User: How does an antibody grip strands and loops that mix acidic side chains with exposed hydrophobic ones? The target is a DUF1934 domain-containing protein from Bacillota, and the binder is an Fv, numbered sequentially along each chain.

Target: MNNIKMKITTVQTVDDAGNEDIIELVTEASMEHEHDYIIVNYDESDITESKGTRTRLKIYKDRLIVTKVGTLSSRMEFEENKSYSNLYTTPYGNFDLNFNTIAYKNGLDEHGKGTISIEYRIIFSGSEESYNKMIIDIF

Starting Fv: VH: QVQLVQSGAEVKKPGSSVKVSCKASGGNFFLYVYSWVRQAPGQGLEWMGRIYVMYGFTNYAQKFQGRVTITADKSTSTAYMELSSLRSEDTAVYYCARGFHFDLIYFGGLKYWGQGTLVTVSS VL: DIQMTQSPSSVSASVGDRVTITCRASQGIGKSLAWYQQTPGKAPKLLIYAAKKLASGVPSRFSGSGSGTDFTLTISSLQPEDFATYYCQQYYYIPWTFGPGTKVDIK

Modelled complex:
Amino acid sequence: MNNIKMKITTVQTVDDAGNEDIIELVTEASMEHEHDYIIVNYDESDITESKGTRTRLKIYKDRLIVTKVGTLSSRMEFEENKSYSNLYTTPYGNFDLNFNTIAYKNGLDEHGKGTISIEYRIIFSGSEESYNKMIIDIF
Amino acid sequence: QVQLVQSGAEVKKPGSSVKVSCKASGGNFFLYVYSWVRQAPGQGLEWMGRIYVMYGFTNYAQKFQGRVTITADKSTSTAYMELSSLRSEDTAVYYCARGFHFDLIYFGGLKYWGQGTLVTVSS
Amino acid sequence: DIQMTQSPSSVSASVGDRVTITCRASQGIGKSLAWYQQTPGKAPKLLIYAAKKLASGVPSRFSGSGSGTDFTLTISSLQPEDFATYYCQQYYYIPWTFGPGTKVDIK
């Protein structure tokens, strides 16, 4: 288990002209190497609310699994050209999100340093969708 | 382009209520957290509360607890703030603002702001 | 509630000056701090989030630093459009709270 520094950049297309909303998070994290994947854990409470979410990344060569635990719980899976549904449970009800992964690129070296990029759509409440890119830099 | 367009100015009597609207365009209304912030004439900014549109979950500042109701209508992409039992010290410009991105990254910074709605409370 | 304070309350400055504004939280807020610029009659504009991250479209002459309780906004070379009031805001604890503001006036 090693302490690492990580930057997560999310880019969301916000109109038909291609304008983008860009959000960047820099955080400390822990990393563990497993046979087939890398585990990264981080706590969001240092840069968000004090009762924030703890997030786990399982980083495979061909897919990423993100698990969030806190006031809200979620599991998101990203595998190129695949769609996964996740049921979000909240105090006000349940809703279904579909994550459609357009592209997944794992550019990490043998030490777990480098860049992961994911291009995806989120489809929710039937037909509404958003277009997103996520870039994870591990130092 | 993301825009937040608020309803027009209002003049109200003490003891009445006001409901201000904030229509969002240029993005996914469902994914965001909307806050209401007010500014009395010549004064600083005061956060009133927020709504997580996806969940309908709200948080209110203690000062406004019991008087403020924040709601959202997904079908019209519109957030609302209703303030009841109005007093003269509620005279202010009321802003809606969008910040939190739900899926994987969020922060409390308020990136997009409406033009503001002046509410004047006078007898 | 978290009390936010700012210093100075106002500053007179000339175009080209370096301006430094400080913000202090009454208890630790990590890096959950934002800075806003507001010109008279307009809505606030987000400059900095997460203590030091520049919002998109904001000129590089603006920078932020700090963590915990003490934070700084710096304008490296003041421009005519920078004459405004600047607010810090913590988003670590509910309720979110703003500092009282720092007015930057032309000398």

Model: It has to cover nonpolar patches while giving nearby charges partners or access to water. All structures and outcomes here are computed, and none is confirmed by experiment. Each design is compared with the template, the best so far.

User: What does heavy-chain Y106R do?

Model: It is predicted to impair binding severely. This CDR-H3 tyrosine only grazes target T48, and the arginine design has no reliable pose. Positive charge might seem suited to that acidic loop, but the ring may help shape CDR-H3.

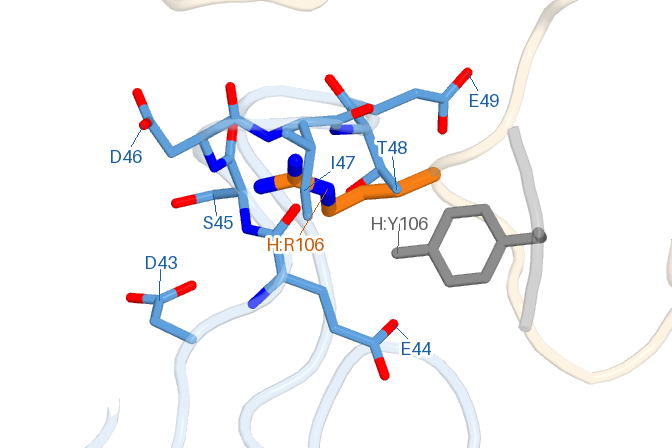
Heavy-chain Y106R overlaid near target D43 to E49, with old side chains gray, new ones orange and target residues blue. Here and below, any dashes link polar atoms that lie close in one sampled model; some don't hold up in repeat predictions, and the text doesn't count them.

User: And heavy-chain L31E and D103E with light-chain I29K?

Model: The design is far less likely to bind, by the model, and finds no dependable pose. Heavy-chain L31 in CDR-H1 rests against target F124, while the other two positions make only faint contact. A carboxylate plausibly suits that ring poorly, though no edit is isolated.

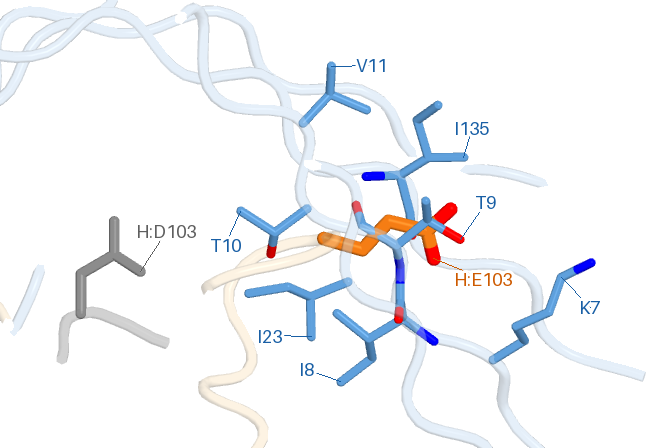
Heavy-chain D103E overlaid near target T10, V11 and I23.

User: What about heavy-chain L104A with light-chain S32D and Y91H?

Model: That gives a much poorer predicted binder, with no trustworthy pose. Heavy-chain L104 has no consistent contact, and both light-chain residues brush the loop around target I47. The new aspartate might be repelled by target D46.

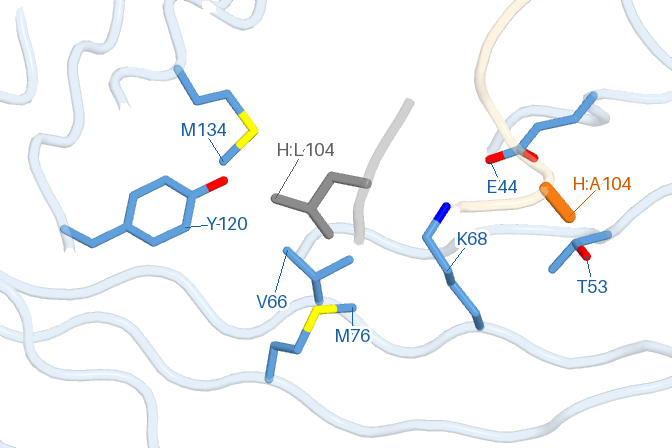
Heavy-chain L104A overlaid near target V66, K68 and M76.

User: Heavy-chain I105Y?

Model: It is predicted to impair binding. The CDR-H3 isoleucine has no stable partner, whereas tyrosine lies against target K68. Other contacts form too, but heavy-chain M54 leaves target F95, so fitting the large ring may shift the interface.

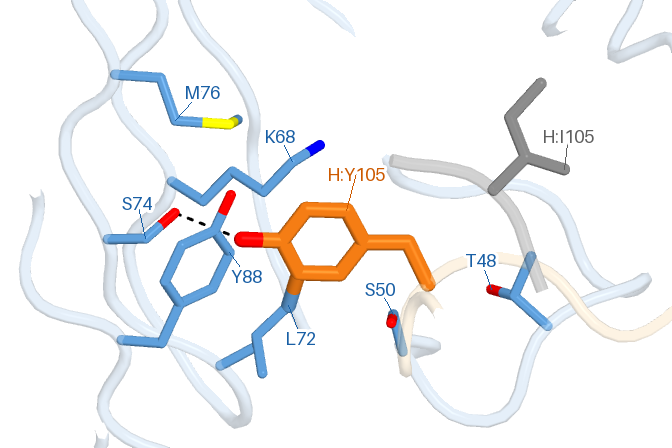
Heavy-chain I105Y overlaid near target K68, L72 and S74.

User: How do heavy-chain Y32L and F107Y fare with light-chain S32Y?

Model: They make a poorer predicted binder. Heavy-chain Y107 extends from target I23 to L25 and T48, and light-chain Y32 settles against target I47 and T48. However, heavy-chain position 32 loses its faint contact with target Q12 and D21, and heavy-chain H101 loses its hydrogen bond to that glutamine. The added packing may not repay those losses.

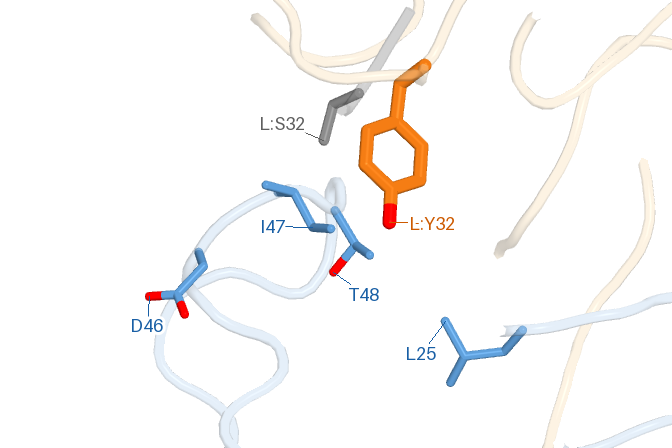
Light-chain S32Y beside target D46, I47 and T48.

User: And heavy-chain L104E alone?

Model: Binding is far less likely, by the model, and no convincing pose emerges. The leucine has no regular partner, so contacts do not explain this. Together with the alanine design, it suggests a need for hydrophobic bulk here in CDR-H3.

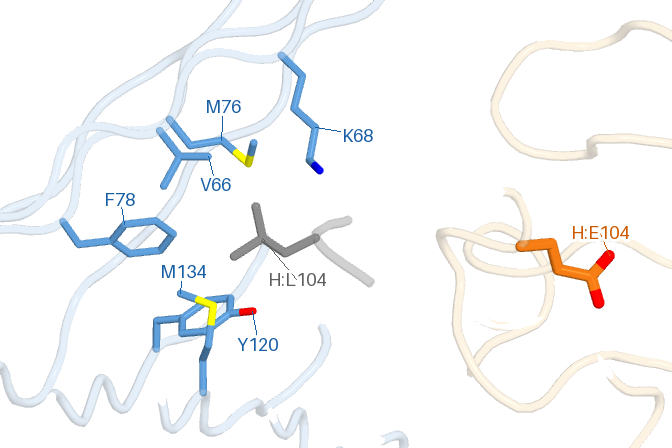
Heavy-chain L104E overlaid near target V66, M76 and F78.

User: What of heavy-chain Y55F and H101D with light-chain Y93D?

Model: These are predicted to improve binding, and all three enter the template. Light-chain D93 in CDR-L3 forms a salt bridge with target K51, where tyrosine had no steady partner. Heavy-chain F55 in CDR-H2 keeps target F95 but releases Y92, and heavy-chain D101 gives up the bond to target Q12. The charge pair may help, but the credit cannot be divided.

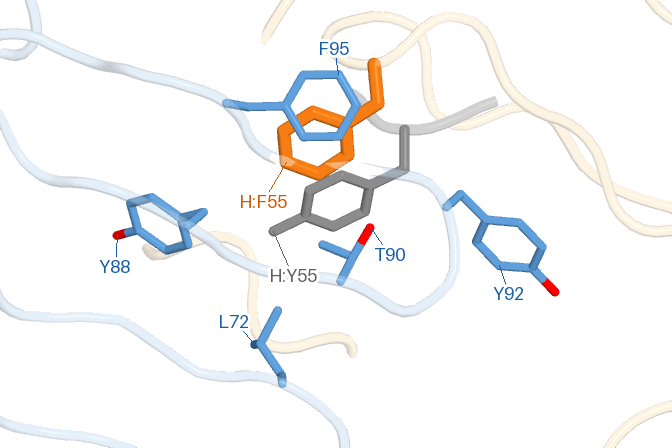
Heavy-chain Y55F among target L72, Y88, Y92 and F95.

User: Heavy-chain I105H and F107Y with light-chain G30K?

Model: This is a better predicted binder and becomes the template. Heavy-chain H105 keeps the packing on target K68 and L72 that isoleucine has by now, adding a hydrogen bond to target S74. Heavy-chain Y107 bonds to target E44, and light-chain K30 in CDR-L1 to target S45, where their predecessors made only slight contact. These polar partnerships plausibly help together, although F107Y also appears in an earlier, poorer design.

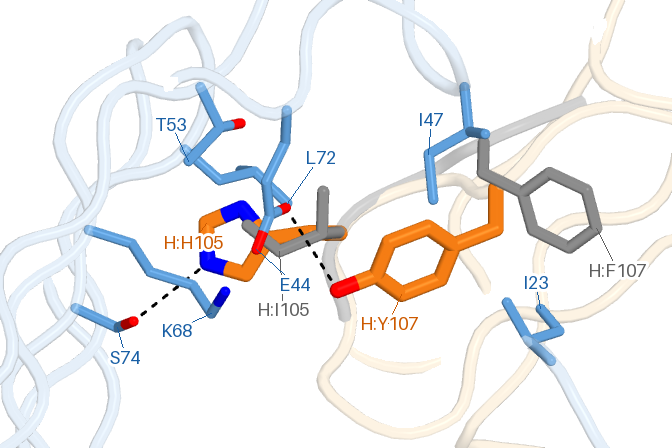
Heavy-chain I105H and F107Y near target E44, K68, L72 and S74.

User: What happens with heavy-chain F57W?

Model: The design is less likely to bind, by the model. The larger CDR-H2 ring keeps target Y92 but trades L72 for T71. Heavy-chain Y52 also leaves target L72, and heavy-chain H105 loses its bond to target S74, suggesting that tryptophan displaces its neighbors.

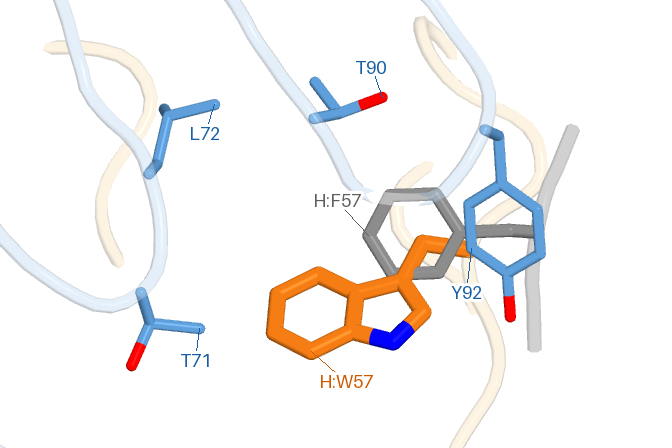
Heavy-chain F57W beside target T71, L72 and Y92.

User: And heavy-chain R50Y and H105R with light-chain S32A?

Model: Predicted binding is greatly impaired. Heavy-chain position 50 in CDR-H2 exchanges its salt bridge with target E49 for mere packing. Heavy-chain R105 bonds to target T10, abandoning K68, L72 and S74. Light-chain A32 lacks the hydroxyl that bonded to the backbone of target T48. Any of these losses could matter.

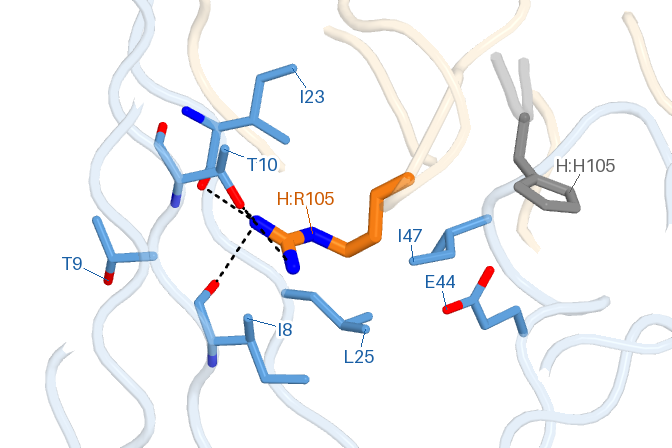
Heavy-chain H105R overlaid near target T10, I23 and E44.

User: What about heavy-chain Y32L, M54I and F57V?

Model: The result is a poorer predicted binder. Heavy-chain L32 cannot make the tyrosine's hydrogen bond to target Q12. Heavy-chain I54 keeps methionine's contact with target L97, while heavy-chain V57 holds target Y92 but loses L72. Since tryptophan loses that leucine too, phenylalanine may be the size that fits.

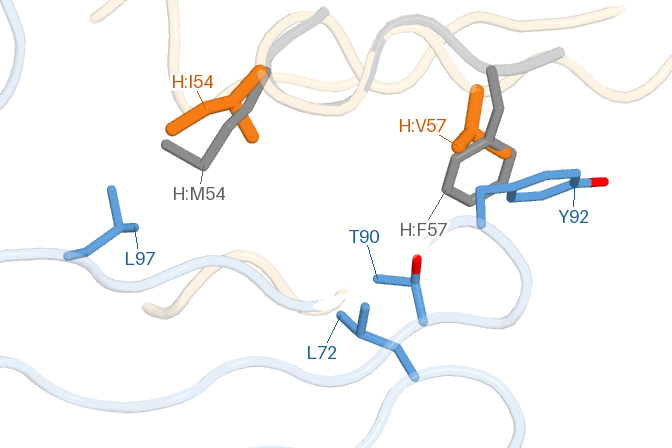
Heavy-chain F57V and M54I near target L72, Y92 and L97.

User: Light-chain Y91F?

Model: It makes binding more likely, by the model, and joins the template. The CDR-L3 tyrosine only skims target I47, T48 and E49, whereas phenylalanine packs against the isoleucine. Heavy-chain F102 also gains target I23. Removing the hydroxyl probably lets the ring settle on nonpolar surface.

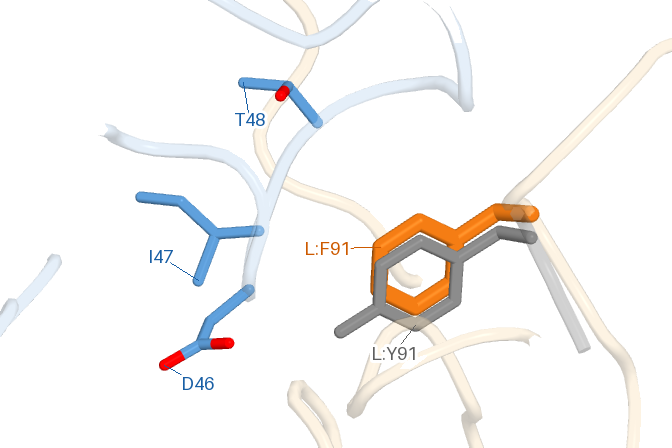
Light-chain Y91F beside target D46, I47 and T48.

User: How about heavy-chain F100I with light-chain A50V and I94T?

Model: Together they are predicted to impair binding. Heavy-chain I100 in CDR-H3 still meets target I23, light-chain V50 in CDR-L2 packs more fully on target I47, and light-chain position 94 stays at the fringe of target E49. The contacts offer no clear explanation.

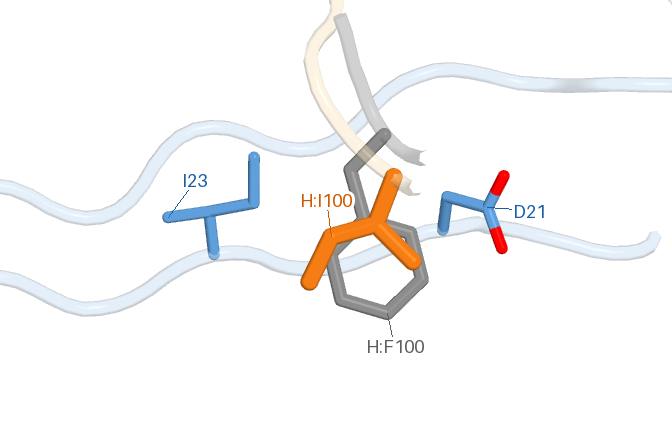
Heavy-chain F100I beside target D21 and I23.

User: And heavy-chain L31P, Y32Q and F102L?

Model: This design is a poorer predicted binder. Heavy-chain P31 retains target F124, and heavy-chain L102 retains target T10, Q12 and I23, adding a backbone hydrogen bond. Heavy-chain Q32 loses the tyrosine's bond to target Q12. That may be the cost, although this tyrosine is never changed alone.

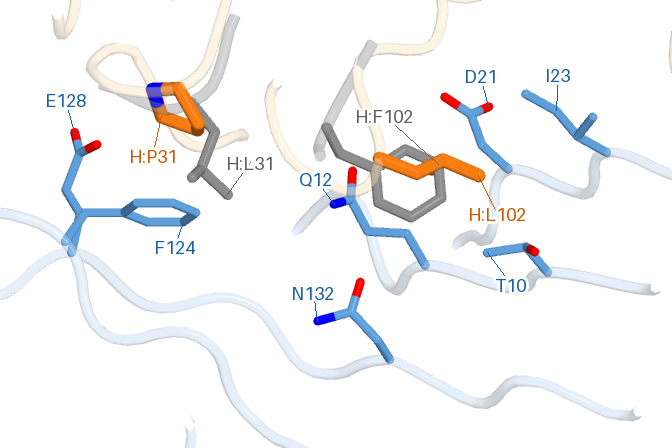
Heavy-chain F102L and L31P near target T10, Q12, I23 and F124.

User: Which design comes out best overall?

Model: The template carrying heavy-chain Y55F, H101D, I105H and F107Y with light-chain G30K, Y91F and Y93D. It is a far better predicted binder than the start, with a confidently modelled interface.

Its sequence: VH: QVQLVQSGAEVKKPGSSVKVSCKASGGNFFLYVYSWVRQAPGQGLEWMGRIYVMFGFTNYAQKFQGRVTITADKSTSTAYMELSSLRSEDTAVYYCARGFDFDLHYYGGLKYWGQGTLVTVSS VL: DIQMTQSPSSVSASVGDRVTITCRASQGIKKSLAWYQQTPGKAPKLLIYAAKKLASGVPSRFSGSGSGTDFTLTISSLQPEDFATYYCQQFYDIPWTFGPGTKVDIK

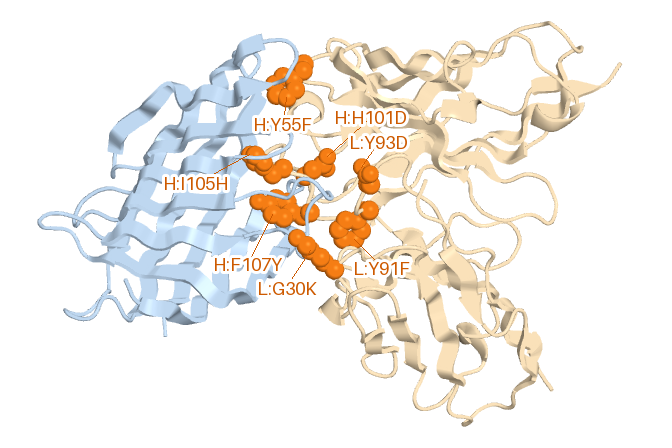
The whole final complex, with the target pale blue, the binder pale orange and side chains that differ from the start as orange spheres.

User: What does this target want from a binder?

Model: The predictions favor well-fitted nonpolar side chains on its hydrophobic patches. Light-chain F91 and heavy-chain F100, F102 and Y107 cover target I47 and I23. Heavy-chain Y52, F55, F57 and L104 cover target L72, Y88, Y92 and F95, while heavy-chain F30 and L31 meet target F124.

Around these, they favor positive charges facing acids: heavy-chain R50 at target E49, heavy-chain R98 and K111 at target D21, and light-chain K53 at target E24. Hydrogen bonds complete the fit, from heavy-chain Y32 and H105 to target Q12 and S74, and from light-chain K30, S32 and D93 to target S45, T48 and S50. Many of these roles rest on modelled contacts or grouped edits.

The single edits argue against glutamate at heavy-chain 104, arginine at 106, tyrosine at 105 and tryptophan at 57. Extra bulk or charge needs a place to fit, and even a CDR-H3 residue with little target contact can be costly to replace.